# Designing a minibinder against UPF0201 protein NCS_11907

The target is UPF0201 protein NCS_11907 from Nitrososphaerota.

Target sequence: MDELKIPNVVCKIEVYAAVNPSEDPDKVRLAVSHVILETDYQYKEGSIKATSNQLNSLVKIQETIKKHRTNKIYRRQMRFNTKGDTTWFYLNKQAAFVDVIAACEEAEESAMGPIKVILHSKDLDKVVDWLAPEMTE

Starting binder: SSKEESKEEKELEEYFEIIEEEFRSTLKRLRRLIKSIEEGEESGEDAREELEEIAEKLRMVIRMFELMKEEGQEMYIERLRRSQ

Co-folded model of the target and the binder:
């Protein structure tokens, strides 16, 4: 199976990153853009919000998981956080500033707050399986 | 000018505090993994995945220092001095 092939499913992606008083909103938006591709941005109520309806926006995360074989870490977070058609996981915001994708389990593990990636889909299982497939190696 | 320099020095301190915080967070994550292994609660593959994430956090710290070097000290300090 082609591991780069995006499934034909509908998924809404919402990404949030706090902009603390000492941070520059444009730099936070840039950090988010390093980990989530081709999104629409808003700066609202002290946060950057990025939205997309394309799974292609997650390709960099998916490729990082595949390269490092960190599938179980991401799957466990997404399965634990699933409520109906929605799940989420955190990425380290400071890592994103320097173009590194690093998972964090708790919001407090990321200095100045994490990047929160929220996924909404009626076919959530297919999204999770594409993003972080179950791997034997 | 003197007030702006004091403000920019405080902002530089905050950047180094962020780097230190990420170092300490990484160490805490490593200690937690060691404890899990000692308690028999961590499989070898789960430990490998966690070590990979720890390595990524260390790479983040290295990249933060590389960014400072790449942007030049004067440009970085000027940016901090001009932040309001």
């Amino acid at each position: 199976m082609d591991e780069l092939k995006i499934p034909n499913v509908v998924c809404k992606i919402e990404v949030y990153a706090a902009v603390n008083p000492s941070e520059d909103p444009d730099k936070v938006r840039l950090a988010v853009s390093h980990v989530i591709l081709e999104t629409d941005y808003q700066y609202k109520e002290g946060s950057i919000k990025a939205t997309s309806n394309q799974l292609n926006s997650l390709v960099k995360i998916q490729e990082t998981i595949k390269k490092h074989r960190t599938n179980k870490i991401y799957r466990r977070q997404m399965r634990f956080n699933t409520k109906g058609d929605t799940t989420w996981f955190y990425l380290n915001k400071q890592a994103a500033f320097v173009d590194v994708i690093a998972a964090c389990e708790e919001a407090e593990e990321s200095a100045m707050g994490p990047i929160k990636v929220i996924l909404h889909s009626k076919d959530l299982d297919k999204v999770v399986d594409w993003l972080a497939p179950e791997m034997t190696e | 000018s003197s007030k702006e320099e004091s403000k920019e020095e405080k902002e530089l301190e905050e950047y180094f505090e962020i780097i230190e915080e990420e170092f300490r967070s990484t160490l805490k994550r490593l200690r937690r993994l060691i404890k899990s292994i000692e308690e028999g609660e961590e499989s070898g593959e789960d430990a490998r995945e966690e070590l990979e994430e720890i390595a990524e956090k260390l790479r983040m710290v290295i990249r933060m220092f590389e960014l400072m070097k790449e942007e030049g000290q004067e440009m970085y300090i000027e940016r901090l001095r001009r932040s309001q």

All structures and binding effects here are computed, not measured.

## Candidate 1

Q: Would you expect changing binder aspartate 46 to glutamate and glutamate 49 to isoleucine to destabilise the complex?

A: Yes, the predicted destabilisation is large, and no reliable pose emerges. In the starting binder's second helix, Asp46 forms a salt bridge with target Lys72, while Glu49 hydrogen-bonds to the backbone of target Lys72 and Ile73. Isoleucine's side chain cannot make such bonds, though this pair alone cannot assign blame.

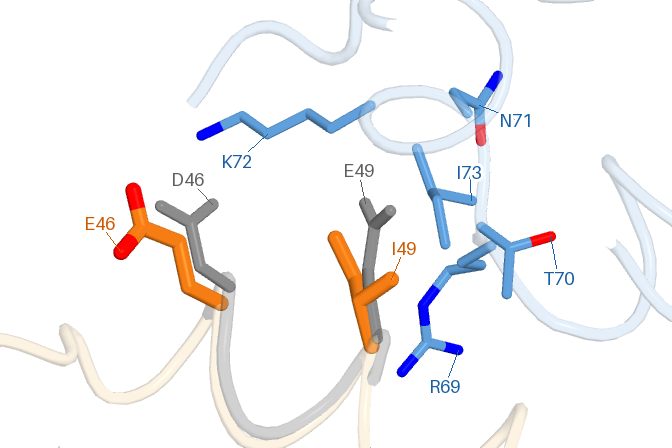
Glu46 and Ile49 near target Arg69 to Ile73, with old side chains gray, new ones orange and target residues blue. Only one of the repeated predictions is pictured each time, with dashes for its possible hydrogen bonds; a bond that most other predictions lack is treated as absent in the text.

## Candidate 2

Q: Is binding lower or higher after aspartate 46 to glutamate alone?

A: Neither; predicted binding is essentially the same. The salt bridge to target Lys72 fades to a glancing contact, while binder Lys57 gains a hydrogen bond to target Glu109's backbone. This points to Ile49 as the earlier problem. The starting design remains the running best.

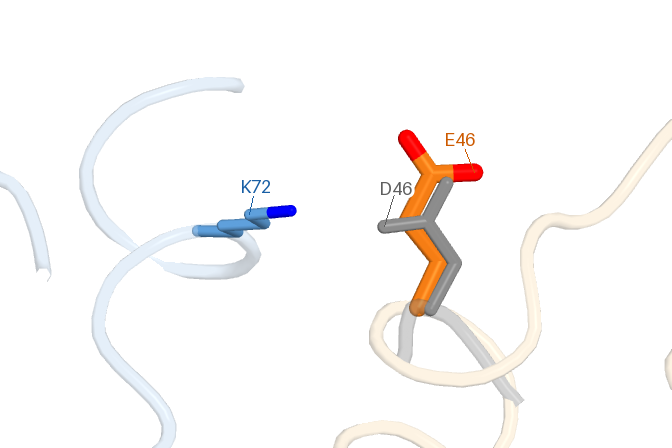
Aspartate 46 to glutamate beside target Lys72.

## Candidate 3

Q: How would you describe the impact of glutamate 21 to valine on binding?

A: Negligible, by prediction. Both side chains rest against target Ala111 from the first helix, so the charge seems unnecessary there. The substitution is not kept.

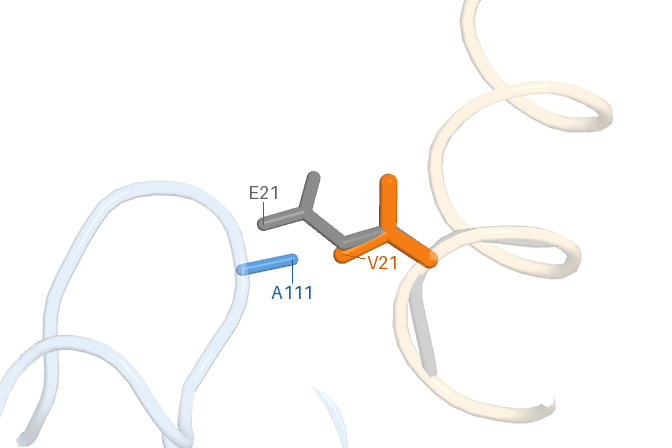
Glutamate 21 to valine beside target Ala111.

## Candidate 4

Q: Does binding survive serine 25 to proline intact?

A: No, predicted binding weakens sharply, leaving the binder's placement uncertain. Ser25 only grazes target Glu109, but it sits within the first helix, which proline probably distorts because it lacks a backbone amide hydrogen.

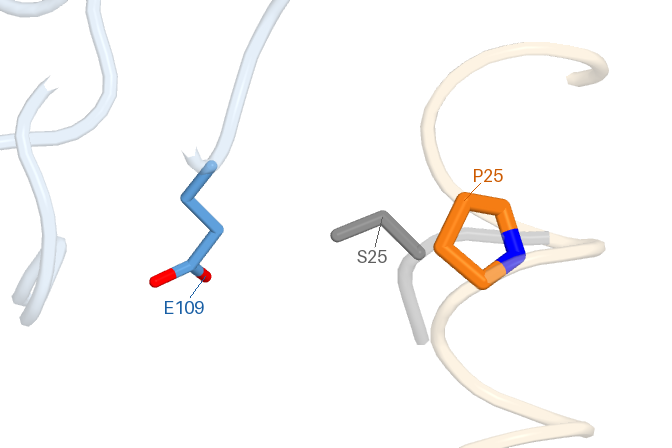
Serine 25 to proline near target Glu109.

## Candidate 5

Q: Would you expect arginine 48 to asparagine with methionine 64 to glutamate to destabilise the complex?

A: Yes, the modelled complex is greatly destabilised and has no dependable arrangement. Binder Arg48 hydrogen-bonds to the backbone of target His68 and Arg69, and binder Met64 touches target Val98. A shorter reach at 48 or a charge beside that valine could each be costly.

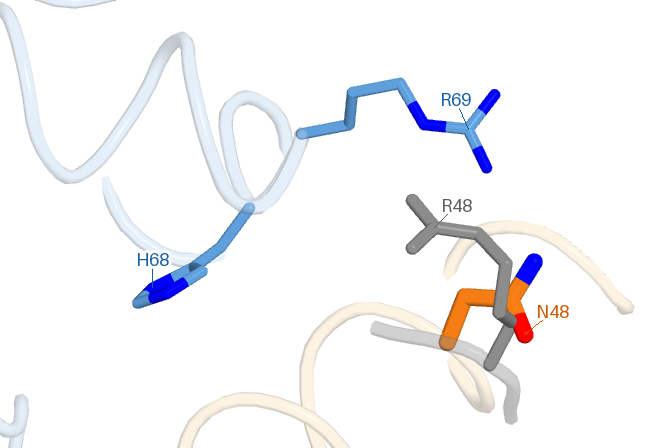
Arginine 48 to asparagine, overlaid on the earlier pose, near target His68 and Arg69.

## Candidate 6

Q: Is binding lower or higher after glutamate 22 to leucine?

A: Much lower, in a prediction that settles on no clear pose. Binder Glu22 lies against target Gln94 and Ala111, hydrogen-bonding to Asn92 and the Ala111 backbone. Leucine offers bulk without hydrogen-bond acceptors, which suggests these polar links anchor the first helix.

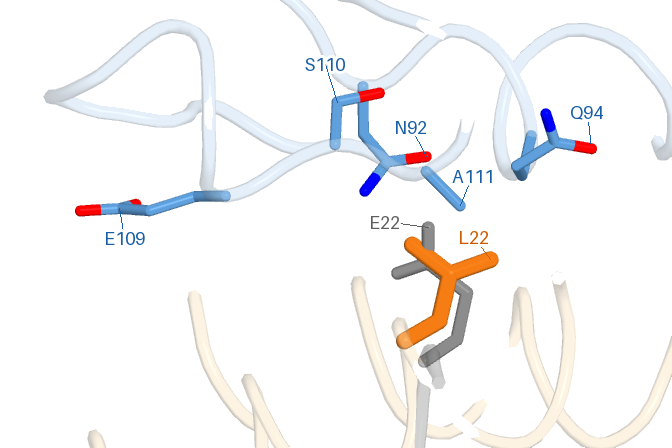
Glutamate 22 to leucine, overlaid on the earlier pose, near target Asn92, Gln94 and Ala111.

## Candidate 7

Q: How would you describe the impact of glutamate 49 to glutamine on binding?

A: Positive, by prediction. Gln49 keeps the contacts with target Arg69, Thr70, Lys72 and Ile73, but its backbone hydrogen-bond partners shift from Lys72 and Ile73 to Asn71 and Lys72. An amide can both donate and accept, which may suit this stretch. Binder Asp46 also gains a salt bridge to target Arg76. This becomes the running best.

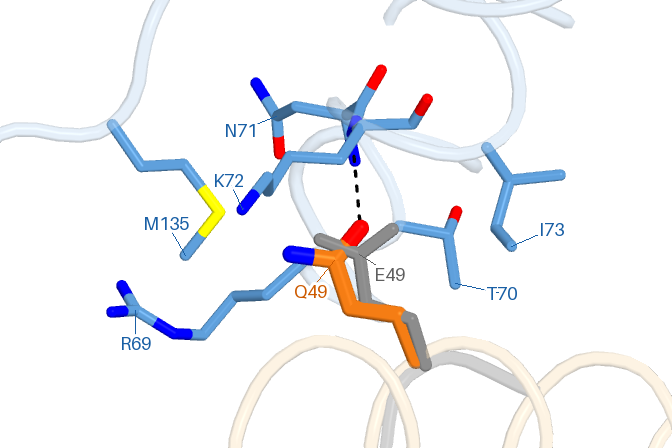
Glutamate 49 to glutamine against target Arg69 to Ile73.

## Candidate 8

Q: Does binding survive glutamate 52 to tyrosine with arginine 59 to methionine intact?

A: No, computed binding falls steeply, with no trustworthy pose. Binder Glu52 sits against target His68 and Thr70, whereas binder Arg59 merely brushes target Asp99 and Val100. Tyrosine may crowd its site, but the two effects are not separated.

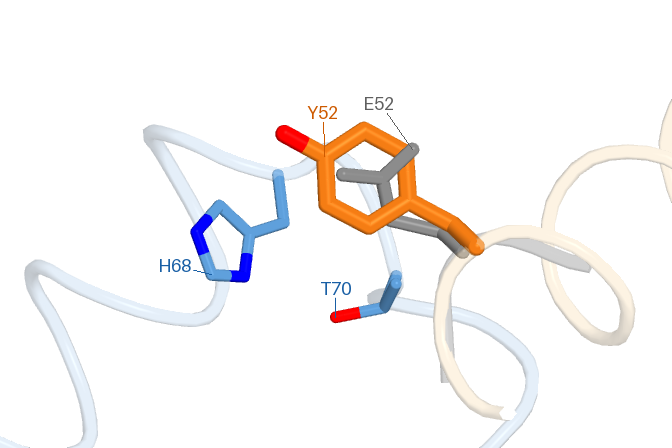
Glutamate 52 to tyrosine near target His68 and Thr70.

## Candidate 9

Q: Would you expect isoleucine 18 to valine with glutamate 52 to leucine to destabilise the complex?

A: Yes, severely; the prediction cannot place the binder reliably. Valine shortens a side chain that touches target Gln94 and Met112, while leucine removes a polar group beside target His68 and Thr70. Either could be responsible.

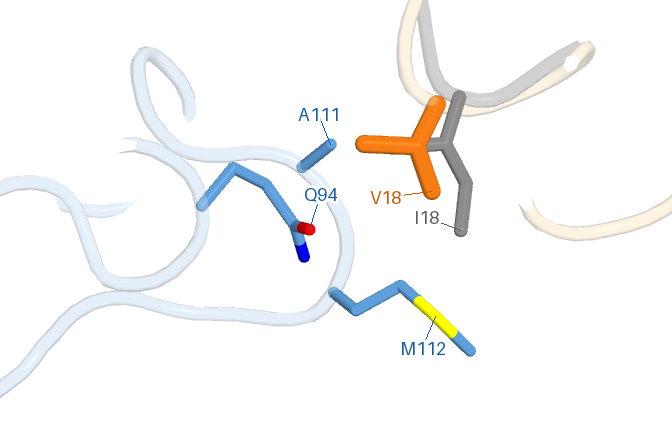
Isoleucine 18 to valine, overlaid on the earlier pose, near target Gln94, Ala111 and Met112.

## Candidate 10

Q: Is binding lower or higher after glutamate 22 to aspartate with aspartate 46 to tyrosine?

A: Lower, as modelled. Asp22 hydrogen-bonds to target Gln94 but loses Asn92 and Ala111, probably for lack of reach. Tyr46 trades salt bridges with target Lys72 and Arg76 for contacts with both and with Ile73, plus a hydrogen bond to Arg76. Binder Arg32 also loses its salt bridge to target Glu109. Neither substitution can be singled out.

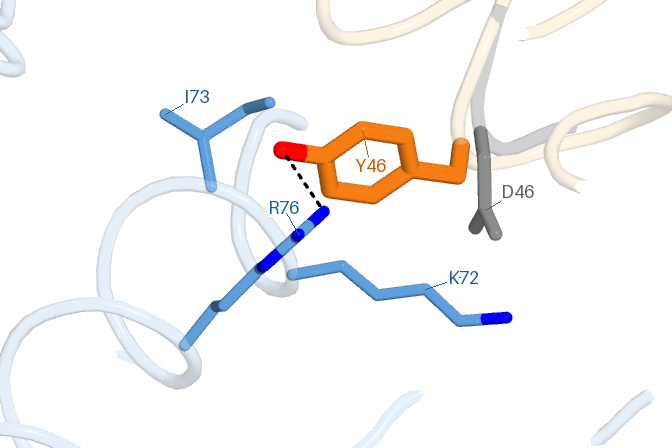
Aspartate 46 to tyrosine beside target Lys72, Ile73 and Arg76.

## Candidate 11

Q: How would you describe the impact of serine 25 to lysine with arginine 59 to tyrosine?

A: Negative for predicted binding. In the running best, Ser25 hydrogen-bonds to target Glu109's backbone; Lys25 bonds to Glu108's instead. Tyr59 settles against target Val100, while binder Asp46 loses its bridge to target Arg76. These mixed changes do not clearly explain the decline.

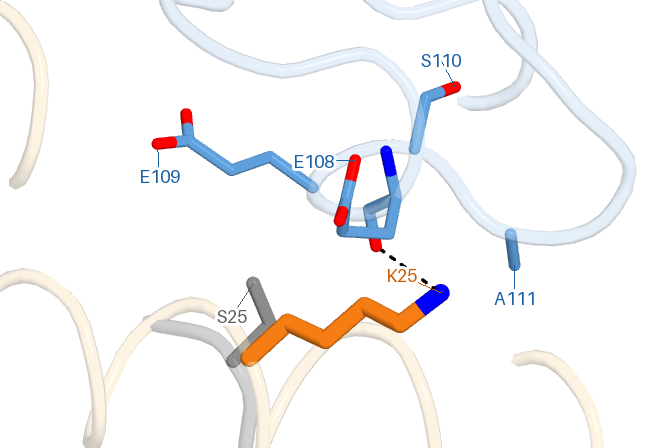
Serine 25 to lysine beside target Glu108 to Ala111.

## Candidate 12

Q: Does binding survive lysine 57 to histidine intact?

A: Yes, and it is predicted to improve. Lys57 reaches target Glu109's backbone, whereas His57 lies against target Ala102 and hydrogen-bonds to the Ala103 backbone. The compact ring seems to suit this loop. Binder Glu52 also gains a hydrogen bond to target His68. His57 joins Gln49 in the running best.

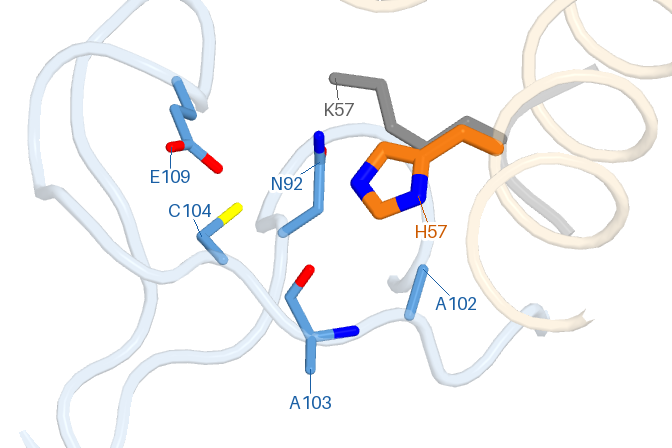
Lysine 57 to histidine near target Ala102, Ala103 and Glu109.

## Candidate 13

Q: Would you expect glutamate 45 to proline with glutamate 56 to arginine to destabilise the complex?

A: Yes, the predicted loss is large and the pose unresolved. Binder Glu45 hardly contacts the target, but proline may disturb the second helix. Binder Glu56 hydrogen-bonds to target His68, where a long, positive arginine may fit poorly. The cause remains open.

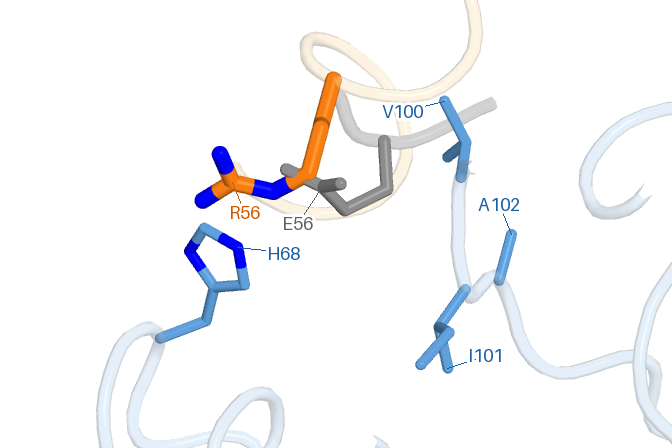
Glutamate 56 to arginine, overlaid on the earlier pose, near target His68 and Val100 to Ala102.

## Candidate 14

Q: Is binding lower or higher after glutamate 52 to asparagine?

A: Neither; computed binding is about the same. Asn52 gives up close contact with target His68 and Thr70 but hydrogen-bonds to the His68 backbone, and contacts elsewhere are both gained and lost. A polar side chain seems sufficient here, even uncharged. The running best keeps Glu52.

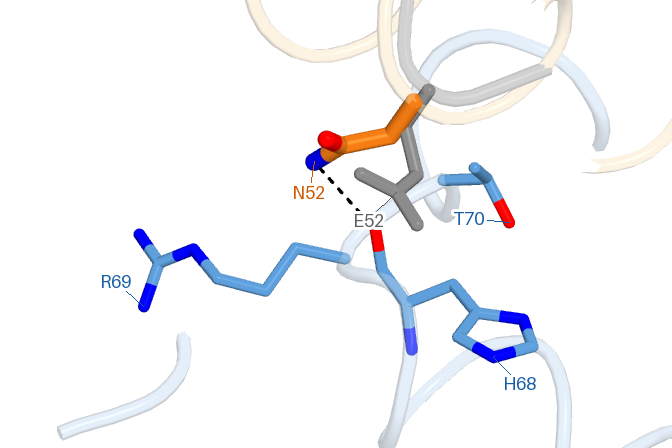
Glutamate 52 to asparagine beside target His68, Arg69 and Thr70.

## Candidate 15

Q: How would you describe the impact of glutamine 49 to methionine on binding?

A: Negative, by prediction. Met49 touches the same target residues but loses the hydrogen bonds to the Asn71 and Lys72 backbone. Together with Ile49, this suggests that filling the space is not enough.

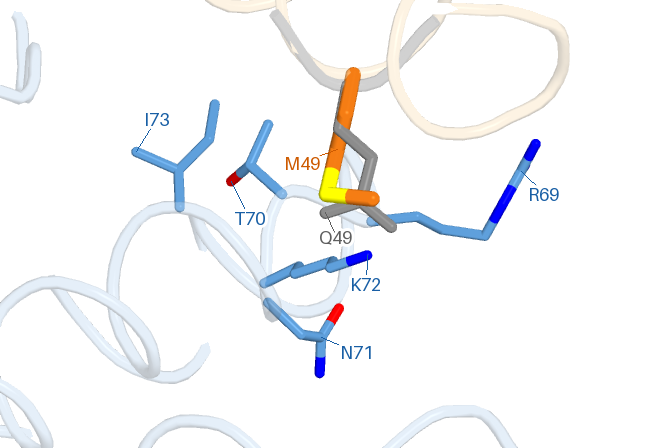
Glutamine 49 to methionine against target Arg69 to Ile73.

## Candidate 16

Q: Does binding survive glutamate 53 to methionine with methionine 64 to leucine intact?

A: Yes, and modelled binding improves. Met53 gives up a hydrogen bond to target Ala103's backbone but extends its contacts beyond Ala102 and Ala103 to Thr70, Ile73 and Tyr74, a largely nonpolar patch. Leu64 meets target Val98, whereas Met64 in the preceding design meets Gln94. Binder Leu67 also reaches target Phe97. Better hydrophobic packing is a plausible cause; the two substitutions share the credit and enter the running best.

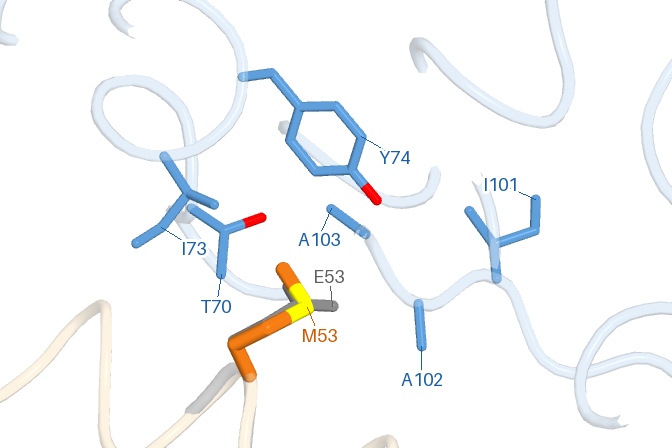
Glutamate 53 to methionine among target Thr70, Ile73, Tyr74, Ala102 and Ala103.

## Candidate 17

Q: Would you expect glutamate 56 to leucine with arginine 63 to lysine to destabilise the complex?

A: No, the complex is predicted to be stabilised. Leu56 loses the hydrogen bond to target His68 but stays against it and reaches Val100. Lys63 keeps target Val98 and also adds Val100. Covering that valine may outweigh the lost bond, though neither substitution is tested alone. Both join the running best.

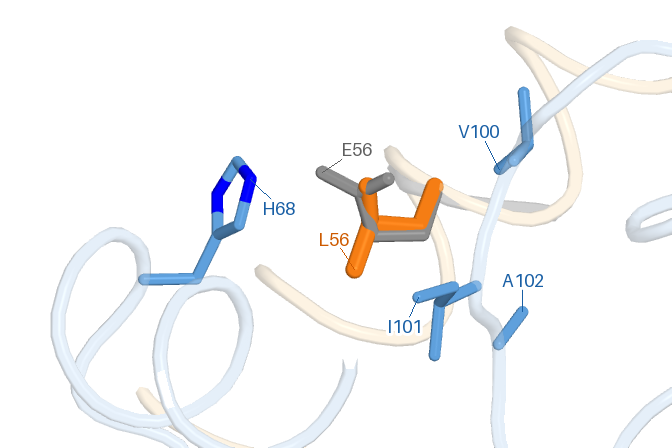
Glutamate 56 to leucine near target His68 and Val100.

## Candidate 18

Q: Is binding lower or higher after glutamate 21 to lysine with glutamate 22 to isoleucine?

A: Lower, as computed. Lys21 still touches target Ala111, but Ile22 loses both hydrogen bonds and only skims target Gln94. Binder Ser25 and Arg32 also lose their links to target Glu109. Earlier results make position 22 the likelier cause, although Lys21 may contribute.

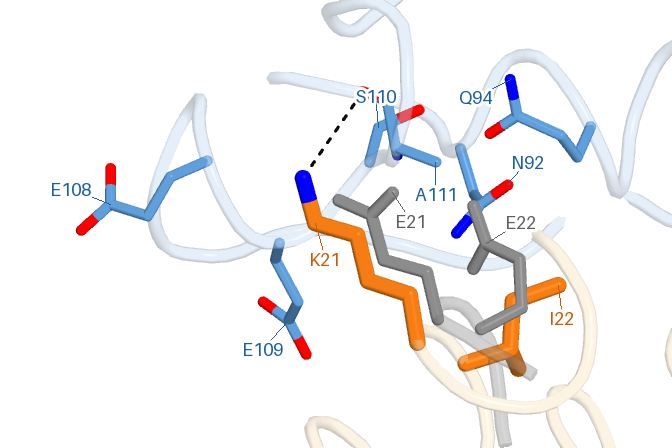
Glutamate 22 to isoleucine and glutamate 21 to lysine near target Asn92, Gln94 and Ala111.

## The final design

Candidate 17 is the overall best, carrying Gln49, Met53, Leu56, His57, Lys63 and Leu64. Its predicted binding is far better than the starting design's, and its interface is modelled with confidence.

Final binder: SSKEESKEEKELEEYFEIIEEEFRSTLKRLRRLIKSIEEGEESGEDARQELEMIALHLRMVIKLFELMKEEGQEMYIERLRRSQ

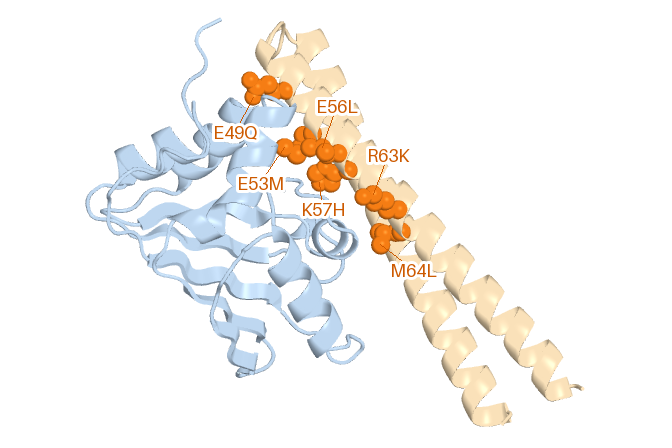
The final complex, with the target pale blue, the binder pale orange and changed side chains as orange spheres.

## What this target wants

The predictions favor two polar anchors on the binder: glutamate at 22, reaching target Asn92 and the Ala111 backbone, and glutamine at 49, bonding to the backbone around target Asn71 and Lys72. They also favor histidine at 57 against target Ala102 and Ala103, and a polar residue at 52 beside target His68.

Along the second helix, they favor nonpolar contact: binder Met53 by target Ile73 and Tyr74, and binder Leu56, Met60, Leu64 and the stem of Lys63 over target Val98 and Val100. The substitutions among these are supported only as pairs. Binder positions 21 and 46 tolerate valine and glutamate, respectively.

The predictions argue against nonpolar replacements at 22 or 49 and proline within the first helix. On evidence from pairs only, they also discourage shortening Glu22, proline at 45, tyrosine or leucine at 52, arginine at 56 and glutamate at 64.